# Nanobody design against a Rhizobium toxin

Target, a toxin from Rhizobium: MSYRLTRRAADNIREIYRRGTEIFGEAQAEAYHLHLEYVFELIADNPQISPERTEITPPARVHPAGSHLVIYRLKDNGDVIIIAVPNARADWQDNFG

Starting nanobody, numbered sequentially along its chain: QVQLQESGGGLVQPGGSLRLSCAASGSIAKNGIMGWYRQTPGNQRELVATISYRGFTYYADSLKGRFTISRENAENTVYLQMNSLKPEDTAIYYCKYNVKINEYTRVSYWGQGTQVTVSS

Co-folded model of the target and the binder:
């Protein structure tokens, strides 16, 4: 089983870890990172776990992960691409349409 | 390539304990996350616990307190200590190894699974 991250998603994850370490310390940042990786794996194993959100342009699927959202899509062949991991309270929809 | 071999499953009475082991071999990376999952017939695999190379852990909320994950990096082995076992813990337990192939690609390898049966 595999999945891919966009550059934006990879950057989001690094920034989450950097800020988490600064604010909460390394142990909390590491635990949160393990939680994010688990959510990505859950999505990769169950790609349709979250419905497609057509109010977003282009349409994408949104799944919660702690204080963040995981924005992802399925390729035509069923492969999962993690597009972004924004803060749940941010205006993340502005970057999608 | 990574190969995973689980051991330590079996039949145990309620209230008993088991320790599962999973040895990883092949192209082992120091950024790999190891974990345990379990599956009952007709259901999806569910997380039990994961552990980073540095020993940081994450547990499924429902299982915290009875199960403990640990790893021995010198042997590339992850363990799951299961205490106070209940009949509902009966499942096939799978070892997983998740590795960062590059910045953008994650790959998981799964073991064959080991049966745990909790029955009087």
């Amino acid at each position: 089983m595999s999945y891919r991250l966009t550059r934006r998603a990879a950057d989001n994850i690094r920034e989450i870890y950097r800020r988490g370490t600064e604010i909460f310390g390394e142990a909390q940042a590491e635990a949160y990172h393990l939680h994010l990786e688990y959510v990505f794996e859950l999505i990769a194993d169950n790609p349709q776990i979250s419905p497609e959100r057509t109010e977003i342009t282009p349409p994408a699927r949104v799944h919660p992960a702690g204080s963040h959202l995981v924005i992802y899509r399925l390729k035509d062949n069923g492969d999962v691409i993690i597009i972004a991991v924004p803060n749940a309270r941010a205006d993340w929809q502005d970057n999608f349409g | 390539q990574v190969q995973l071999q689980e051991s330590g499953g079996g039949l145990v009475q309620p209230g008993g304990s088991l320790r599962l082991s999973c040895a990883a071999s092949g192209s082992i990376a120091k950024n790999g996350i190891m974990g345990w999952y379990r599956q009952t017939p007709g259901n999806q695999r569910e997380l039990v616990a994961t552990i980073s190379y540095r020993g940081f852990t994450y547990y499924a909320d429902s299982l915290k307190g009875r199960f403990t994950i640990s790893r021995e990096n010198a042997e590339n082995t992850v363990y799951l200590q299961m205490n106070s076992l209940k009949p509902e813990d009966t499942a096939i337990y799978y070892c997983k190894y998740n590795v960062k192939i590059n910045e953008y690609t994650r790959v998981s390898y799964w073991g064959q699974g080991t049966q745990v049966t909790v029955s009087s």

All structures and effects on binding described here were predicted computationally, not measured.

## Candidate 1

Predicted binding improved after A29Y, S52N, T57S and V107T, making this candidate the incumbent. In CDR2, N52 replaced a glancing contact with target L34 by a hydrogen bond to target E30. In CDR3, T107 settled against target S2. Either could explain the gain, since position 29 (CDR1) stayed off the interface and position 57 (CDR2) remained marginal.

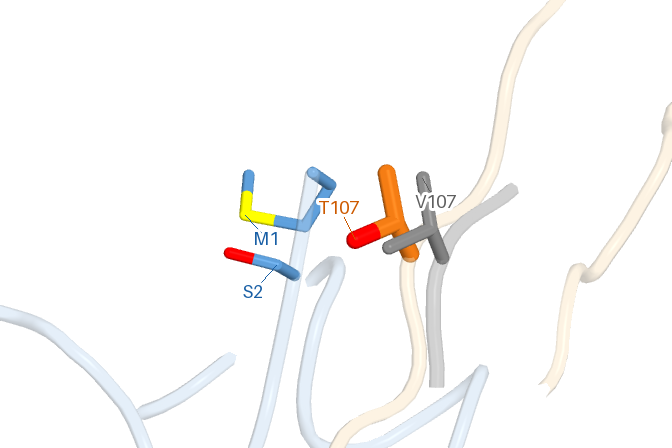
V107T beside target M1 and S2, with the old side chain gray, the new one orange and target residues blue. These views use one predicted model apiece and draw its polar contacts as dashes; some don't hold up in repeat predictions, and the text doesn't count them.

## Candidate 2

With Y29P, Y53S, S57T and T107S, the modelled grip was no tighter or looser, so the incumbent stayed. Binder positions 29 and 53 made no lasting contact, and 57 still only brushed the target. The smaller S107 drew back from target S2 at no apparent cost.

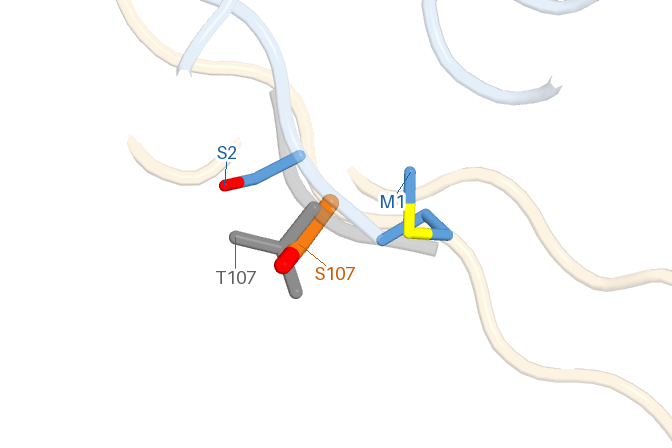
T107S beside target M1 and S2.

## Candidate 3

Per the model, N52P, R54V, N98I and Y104H severely impaired recognition. CDR2 lost its hydrogen bond and salt bridges to target E26 and E30. In CDR3, I98 could not reproduce asparagine's hydrogen bonds to target Y3 and E41, and H104 lost tyrosine's hold on target L5 through A10. The binder adopted a different pose, obscuring individual effects.

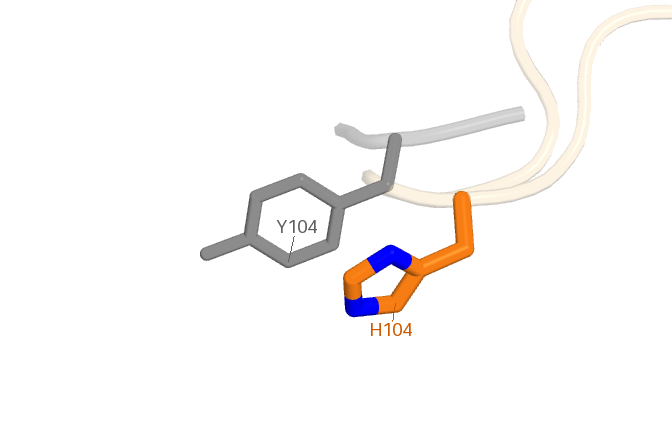
Y104H, with the old binder laid onto the new pose and no target residue close enough to draw.

## Candidate 4

Predicted binding deteriorated sharply after I33Y and Y58N. In CDR1, Y33 still lay against target L34 and E37, but the shorter N58 in CDR2 lost target H35. Binder R106 also lost its salt bridge to target E37. Crowding at 33 or removal of the ring at 58 could have been responsible.

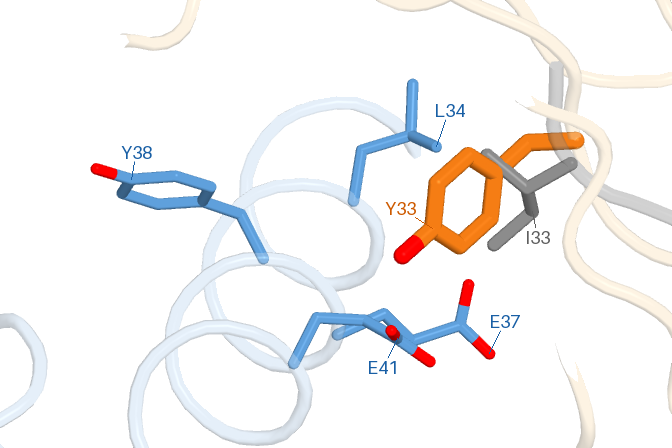
I33Y among target L34, E37, Y38 and E41.

## Candidate 5

The F56K, S57G, Y58T and T105I variant had a far looser predicted grip. No reliable pose emerged, so its contacts could not be read. It lacked both CDR2 rings that had covered the target helix from E26 to H35, a likelier cause than changing CDR3's peripheral T105.

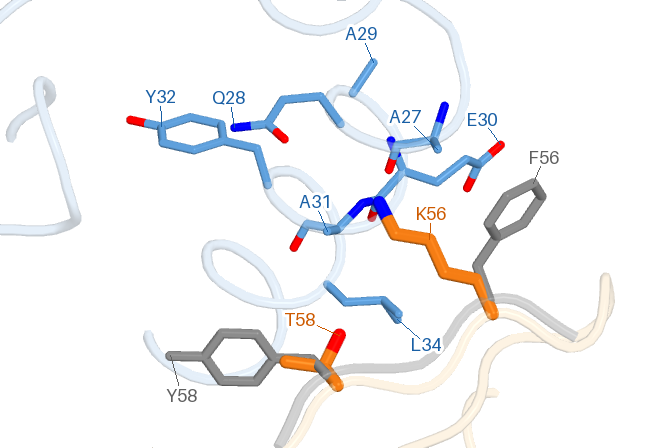
F56K and Y58T laid onto the earlier pose, near target A27 through Y32 and L34.

## Candidate 6

Per the model, R54N, S57G, E103D and Y104F impaired recognition. Neutral N54 gave up both salt bridges to target E26 and E30, plausibly the main cost. The CDR3 substitutions were gentler: D103 still paired with target R14 but left A10, while F104 kept its backbone hydrogen bond to target L5 but no longer packed against it.

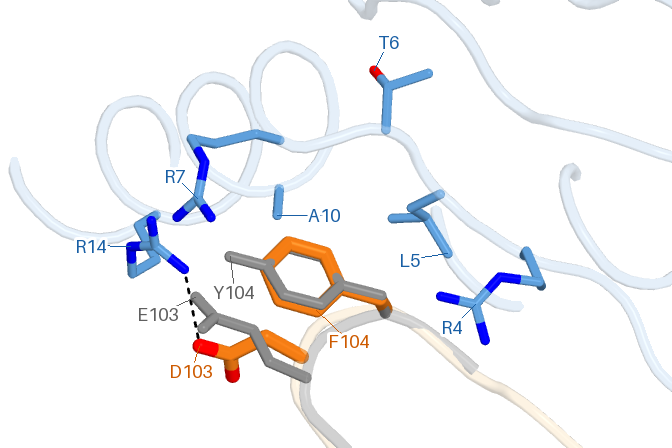
Y104F and E103D beside target R4 through R7, A10 and R14.

## Candidate 7

Predicted binding improved after N31D, Y53V, F56Y and N98L, and this candidate became the incumbent. Y56 preserved the ring's contacts with target E26, A27 and E30, and added a hydrogen bond to E26. L98 exchanged hydrogen bonds for packing against target E37 and E41, whose side chains offer nonpolar stems. Binder Y58 also reached target Y38. Positions 31 and 53 stayed clear of the target, making 56 and 98 the likelier contributors.

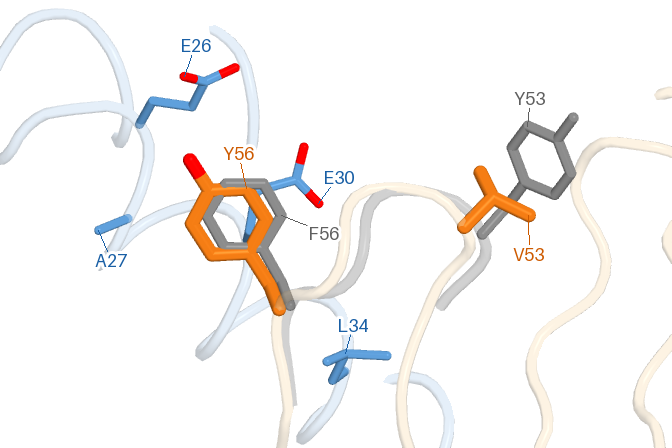
F56Y and Y53V, with target E26, A27, E30 and L34.

## Candidate 8

The Y58F and K100Y variant's modelled grip was comparable, and the incumbent stayed. F58 lost a hydrogen bond to target H35 but still covered L34, H35 and Y38, suggesting that the ring mattered more than the hydroxyl. In CDR3, Y100 gained a hydrogen bond to target E37, where lysine had only grazed H33; this may have offset a loss.

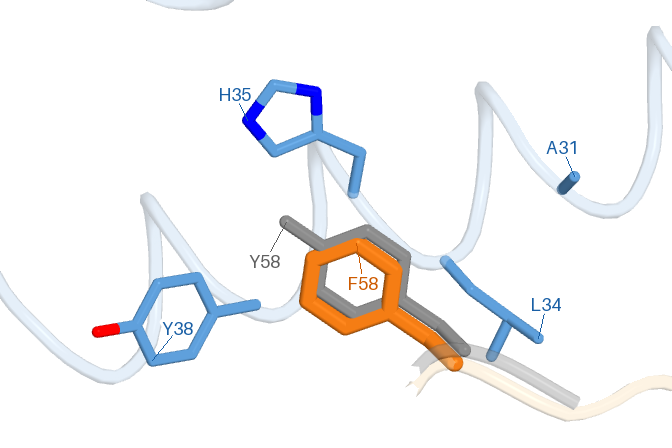
Y58F beside target A31, L34, H35 and Y38.

## Candidate 9

Per the model, Y56K and S57G weakened recognition. Although lysine might seem suited to nearby glutamates, K56 formed no salt bridge and lay along target E30, A31 and L34, leaving E26 and A27. Binder N52 lost its bond to target E30, and binder R54 its bridge to E26. The ring may have organized these neighbors, though glycine could also have loosened the loop.

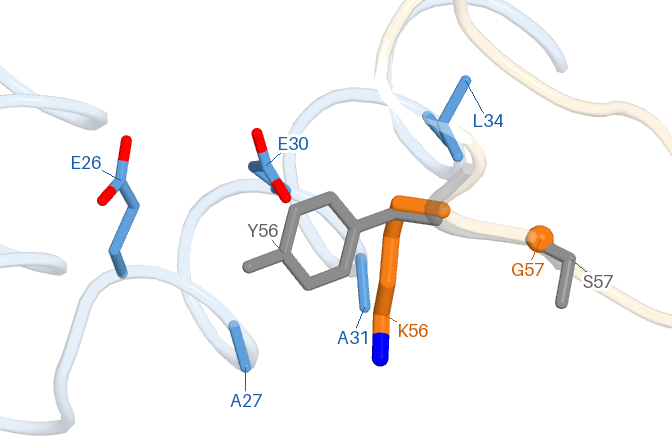
Y56K and S57G beside target E26, A27, E30, A31 and L34.

## Candidate 10

Predicted binding deteriorated after N52K, E103Q, Y104F and R106M. K52 gained a salt bridge to target E30 and a hydrogen bond to H33, but neutral Q103 surrendered the bridge to target R14. F104 and M106 kept their backbone pairing. Binder K96 lost contacts with target E41 and D45, and binder I33 with target E37. These scattered losses apparently outweighed the gains.

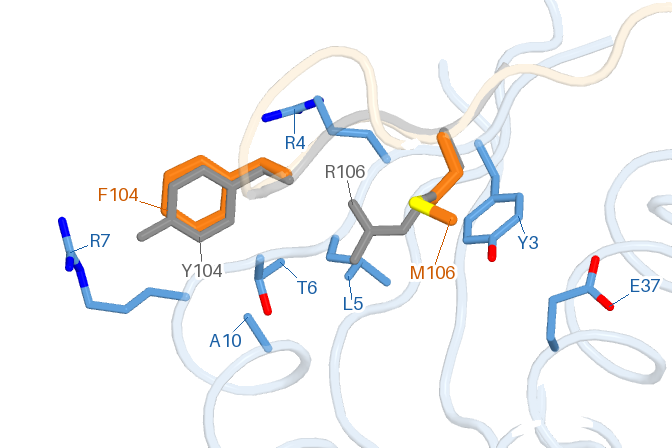
Y104F and R106M beside target Y3 through R7, A10 and E37.

## Candidate 11

The V99A and I101P variant's predicted grip was tighter, and it became the incumbent. Neither CDR3 position steadily touched the target before or after, so contacts did not explain the result. Proline restricts backbone motion and may have helped hold the loop in its bound shape.

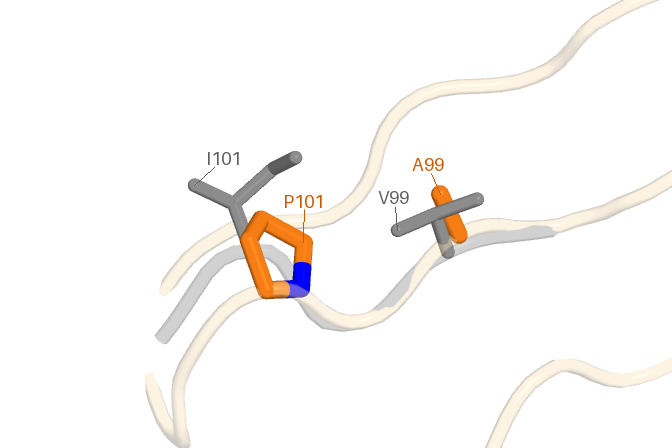
V99A and I101P, with no target residue close enough to draw.

## Candidate 12

Per the model, K30S and K100I severely impaired recognition, leaving no trustworthy pose. Binder K30, in CDR1, had made no lasting contact. K100, however, formed a salt bridge to target E37 in the incumbent, and isoleucine could supply neither that charge nor the hydrogen bond seen earlier with tyrosine.

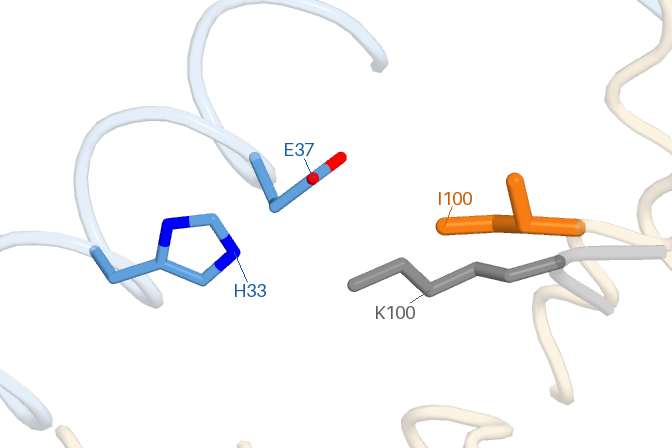
K100I laid onto the earlier pose, near target H33 and E37.

## Candidate 13

Predicted binding remained comparable after K30S and N102D, so the incumbent stayed. Neither CDR1's position 30 nor CDR3's position 102 engaged the target. Tolerance of K30S here pointed to K100I as the likely cause of the preceding loss.

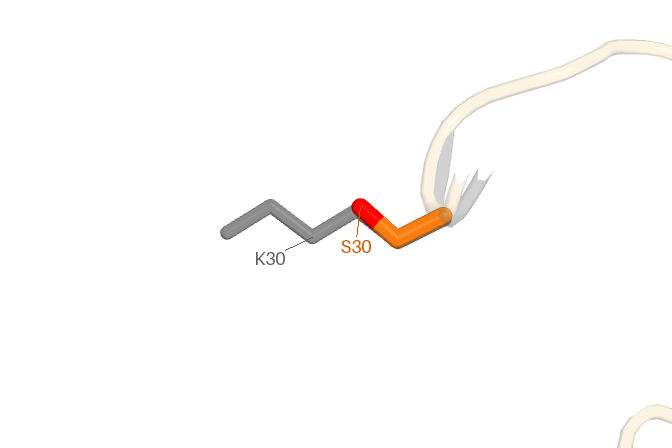
K30S, with no target residue close enough to draw.

## Candidate 14

The Y56H, S57G, L98I and T107S variant's modelled grip was far looser. The smaller H56 ring touched target E30 but lost E26 and A27. I98 and S107 preserved their contacts with target E41 and S2, respectively. Elsewhere, binder K96 stopped packing against target E41, and binder T105 lost its hydrogen bond to target R4. CDR2 showed the clearest direct damage.

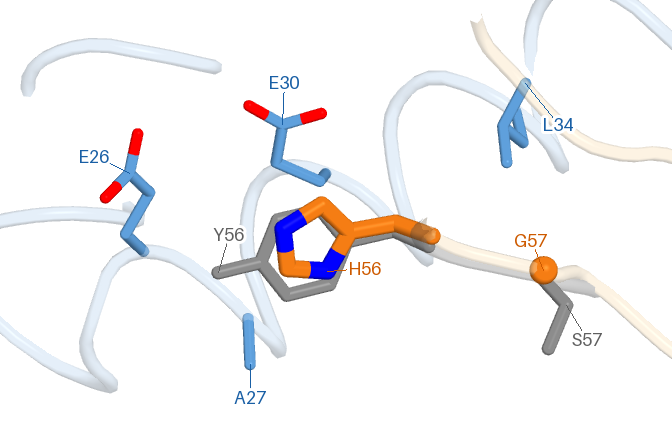
Y56H and S57G beside target E26, A27, E30 and L34.

## Candidate 15

Per the model, I33F, N52M, Y56L and Y58F greatly weakened recognition. Together they removed CDR2 hydrogen bonds to target E30, E26 and H35. F33 lost target L34, while F58 retained only that residue. Binder T107 and S108 also lost their bonds to the target's N-terminus. Added hydrophobicity apparently could not replace the polar contacts.

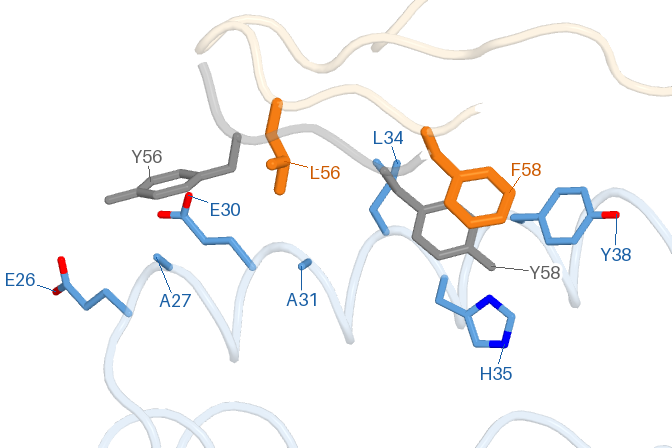
Y56L and Y58F along the target helix from E26 to Y38.

## Candidate 16

Predicted binding deteriorated sharply after Y56D and L98F. D56 merely grazed target A27, plausibly repelled by E26 and E30. The bulkier F98 moved from target E41 to L34. The pose shifted, separating binder framework residue L47 from target Y38, and binder Y58 from target L34.

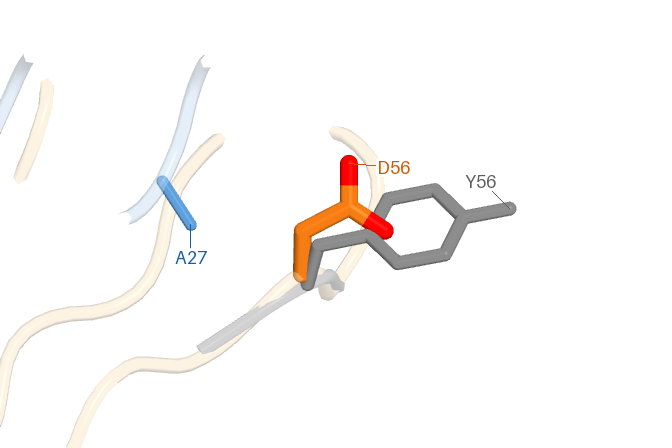
Y56D near target A27, with the old binder laid onto the new pose.

## Candidate 17

The Y56T, Y104K, T105V and T107N variant's predicted grip was far looser. T56 reached only target A27. K104 lost the backbone bond to target L5 and tyrosine's packing, perhaps because its charge suited nearby target R4 and R7 poorly. V105 and N107 lost hydrogen bonds to target R4 and S2. With CDR3 peeling away from this strand, the pose shifted.

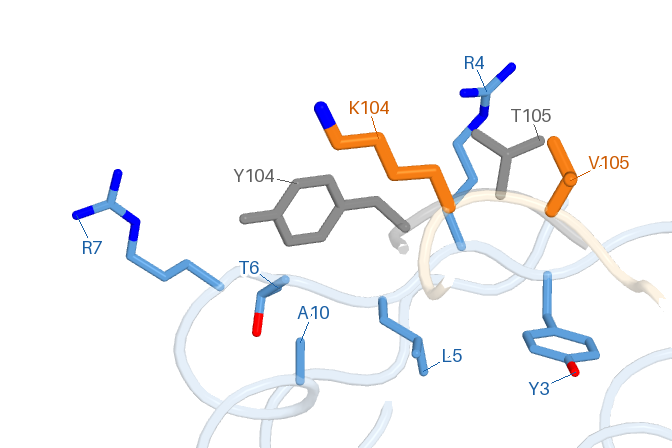
Y104K and T105V beside target Y3 through R7 and A10.

## What the target favors

The best design was candidate 11, which carried forward the substitutions of candidates 1 and 7. It had a confidently modelled interface and far better predicted binding than the start.

Final nanobody: QVQLQESGGGLVQPGGSLRLSCAASGSIYKDGIMGWYRQTPGNQRELVATINVRGYSYYADSLKGRFTISRENAENTVYLQMNSLKPEDTAIYYCKYLAKPNEYTRTSYWGQGTQVTVSS

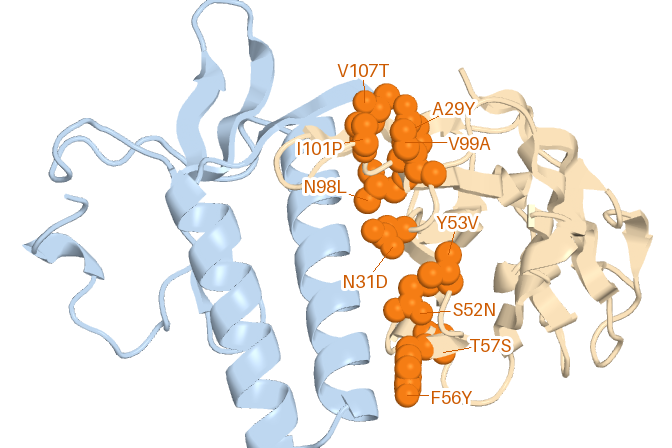
The final complex, with the target pale blue, the binder pale orange and side chains differing from the start as orange spheres.

Along the target helix, the predictions favored a hydrogen-bonding N52 and a positive R54 facing target E30 and E26, plus large aromatic rings at binder 56 and 58. Tyrosine served at 56, and either tyrosine or phenylalanine at 58. Further along, binder I33, L47 and L98 supplied aliphatic packing, while binder K96 and K100 paired with target E41 and E37.

At the target's N-terminal strand, the predictions favored backbone pairing from binder Y104, R106 and S108, supported by small hydroxyl side chains at 105 and 107. An acidic residue at binder 103 complemented target R14. Binder positions 29, 30, 53 and 102 appeared permissive.

The predictions disfavored candidates that removed the large ring at 56, 58 or 104, neutralized 54 or 103, put aromatic bulk at 33 or 98, or introduced G57 or I100. All these substitutions came in combinations, so their individual costs remained inferences.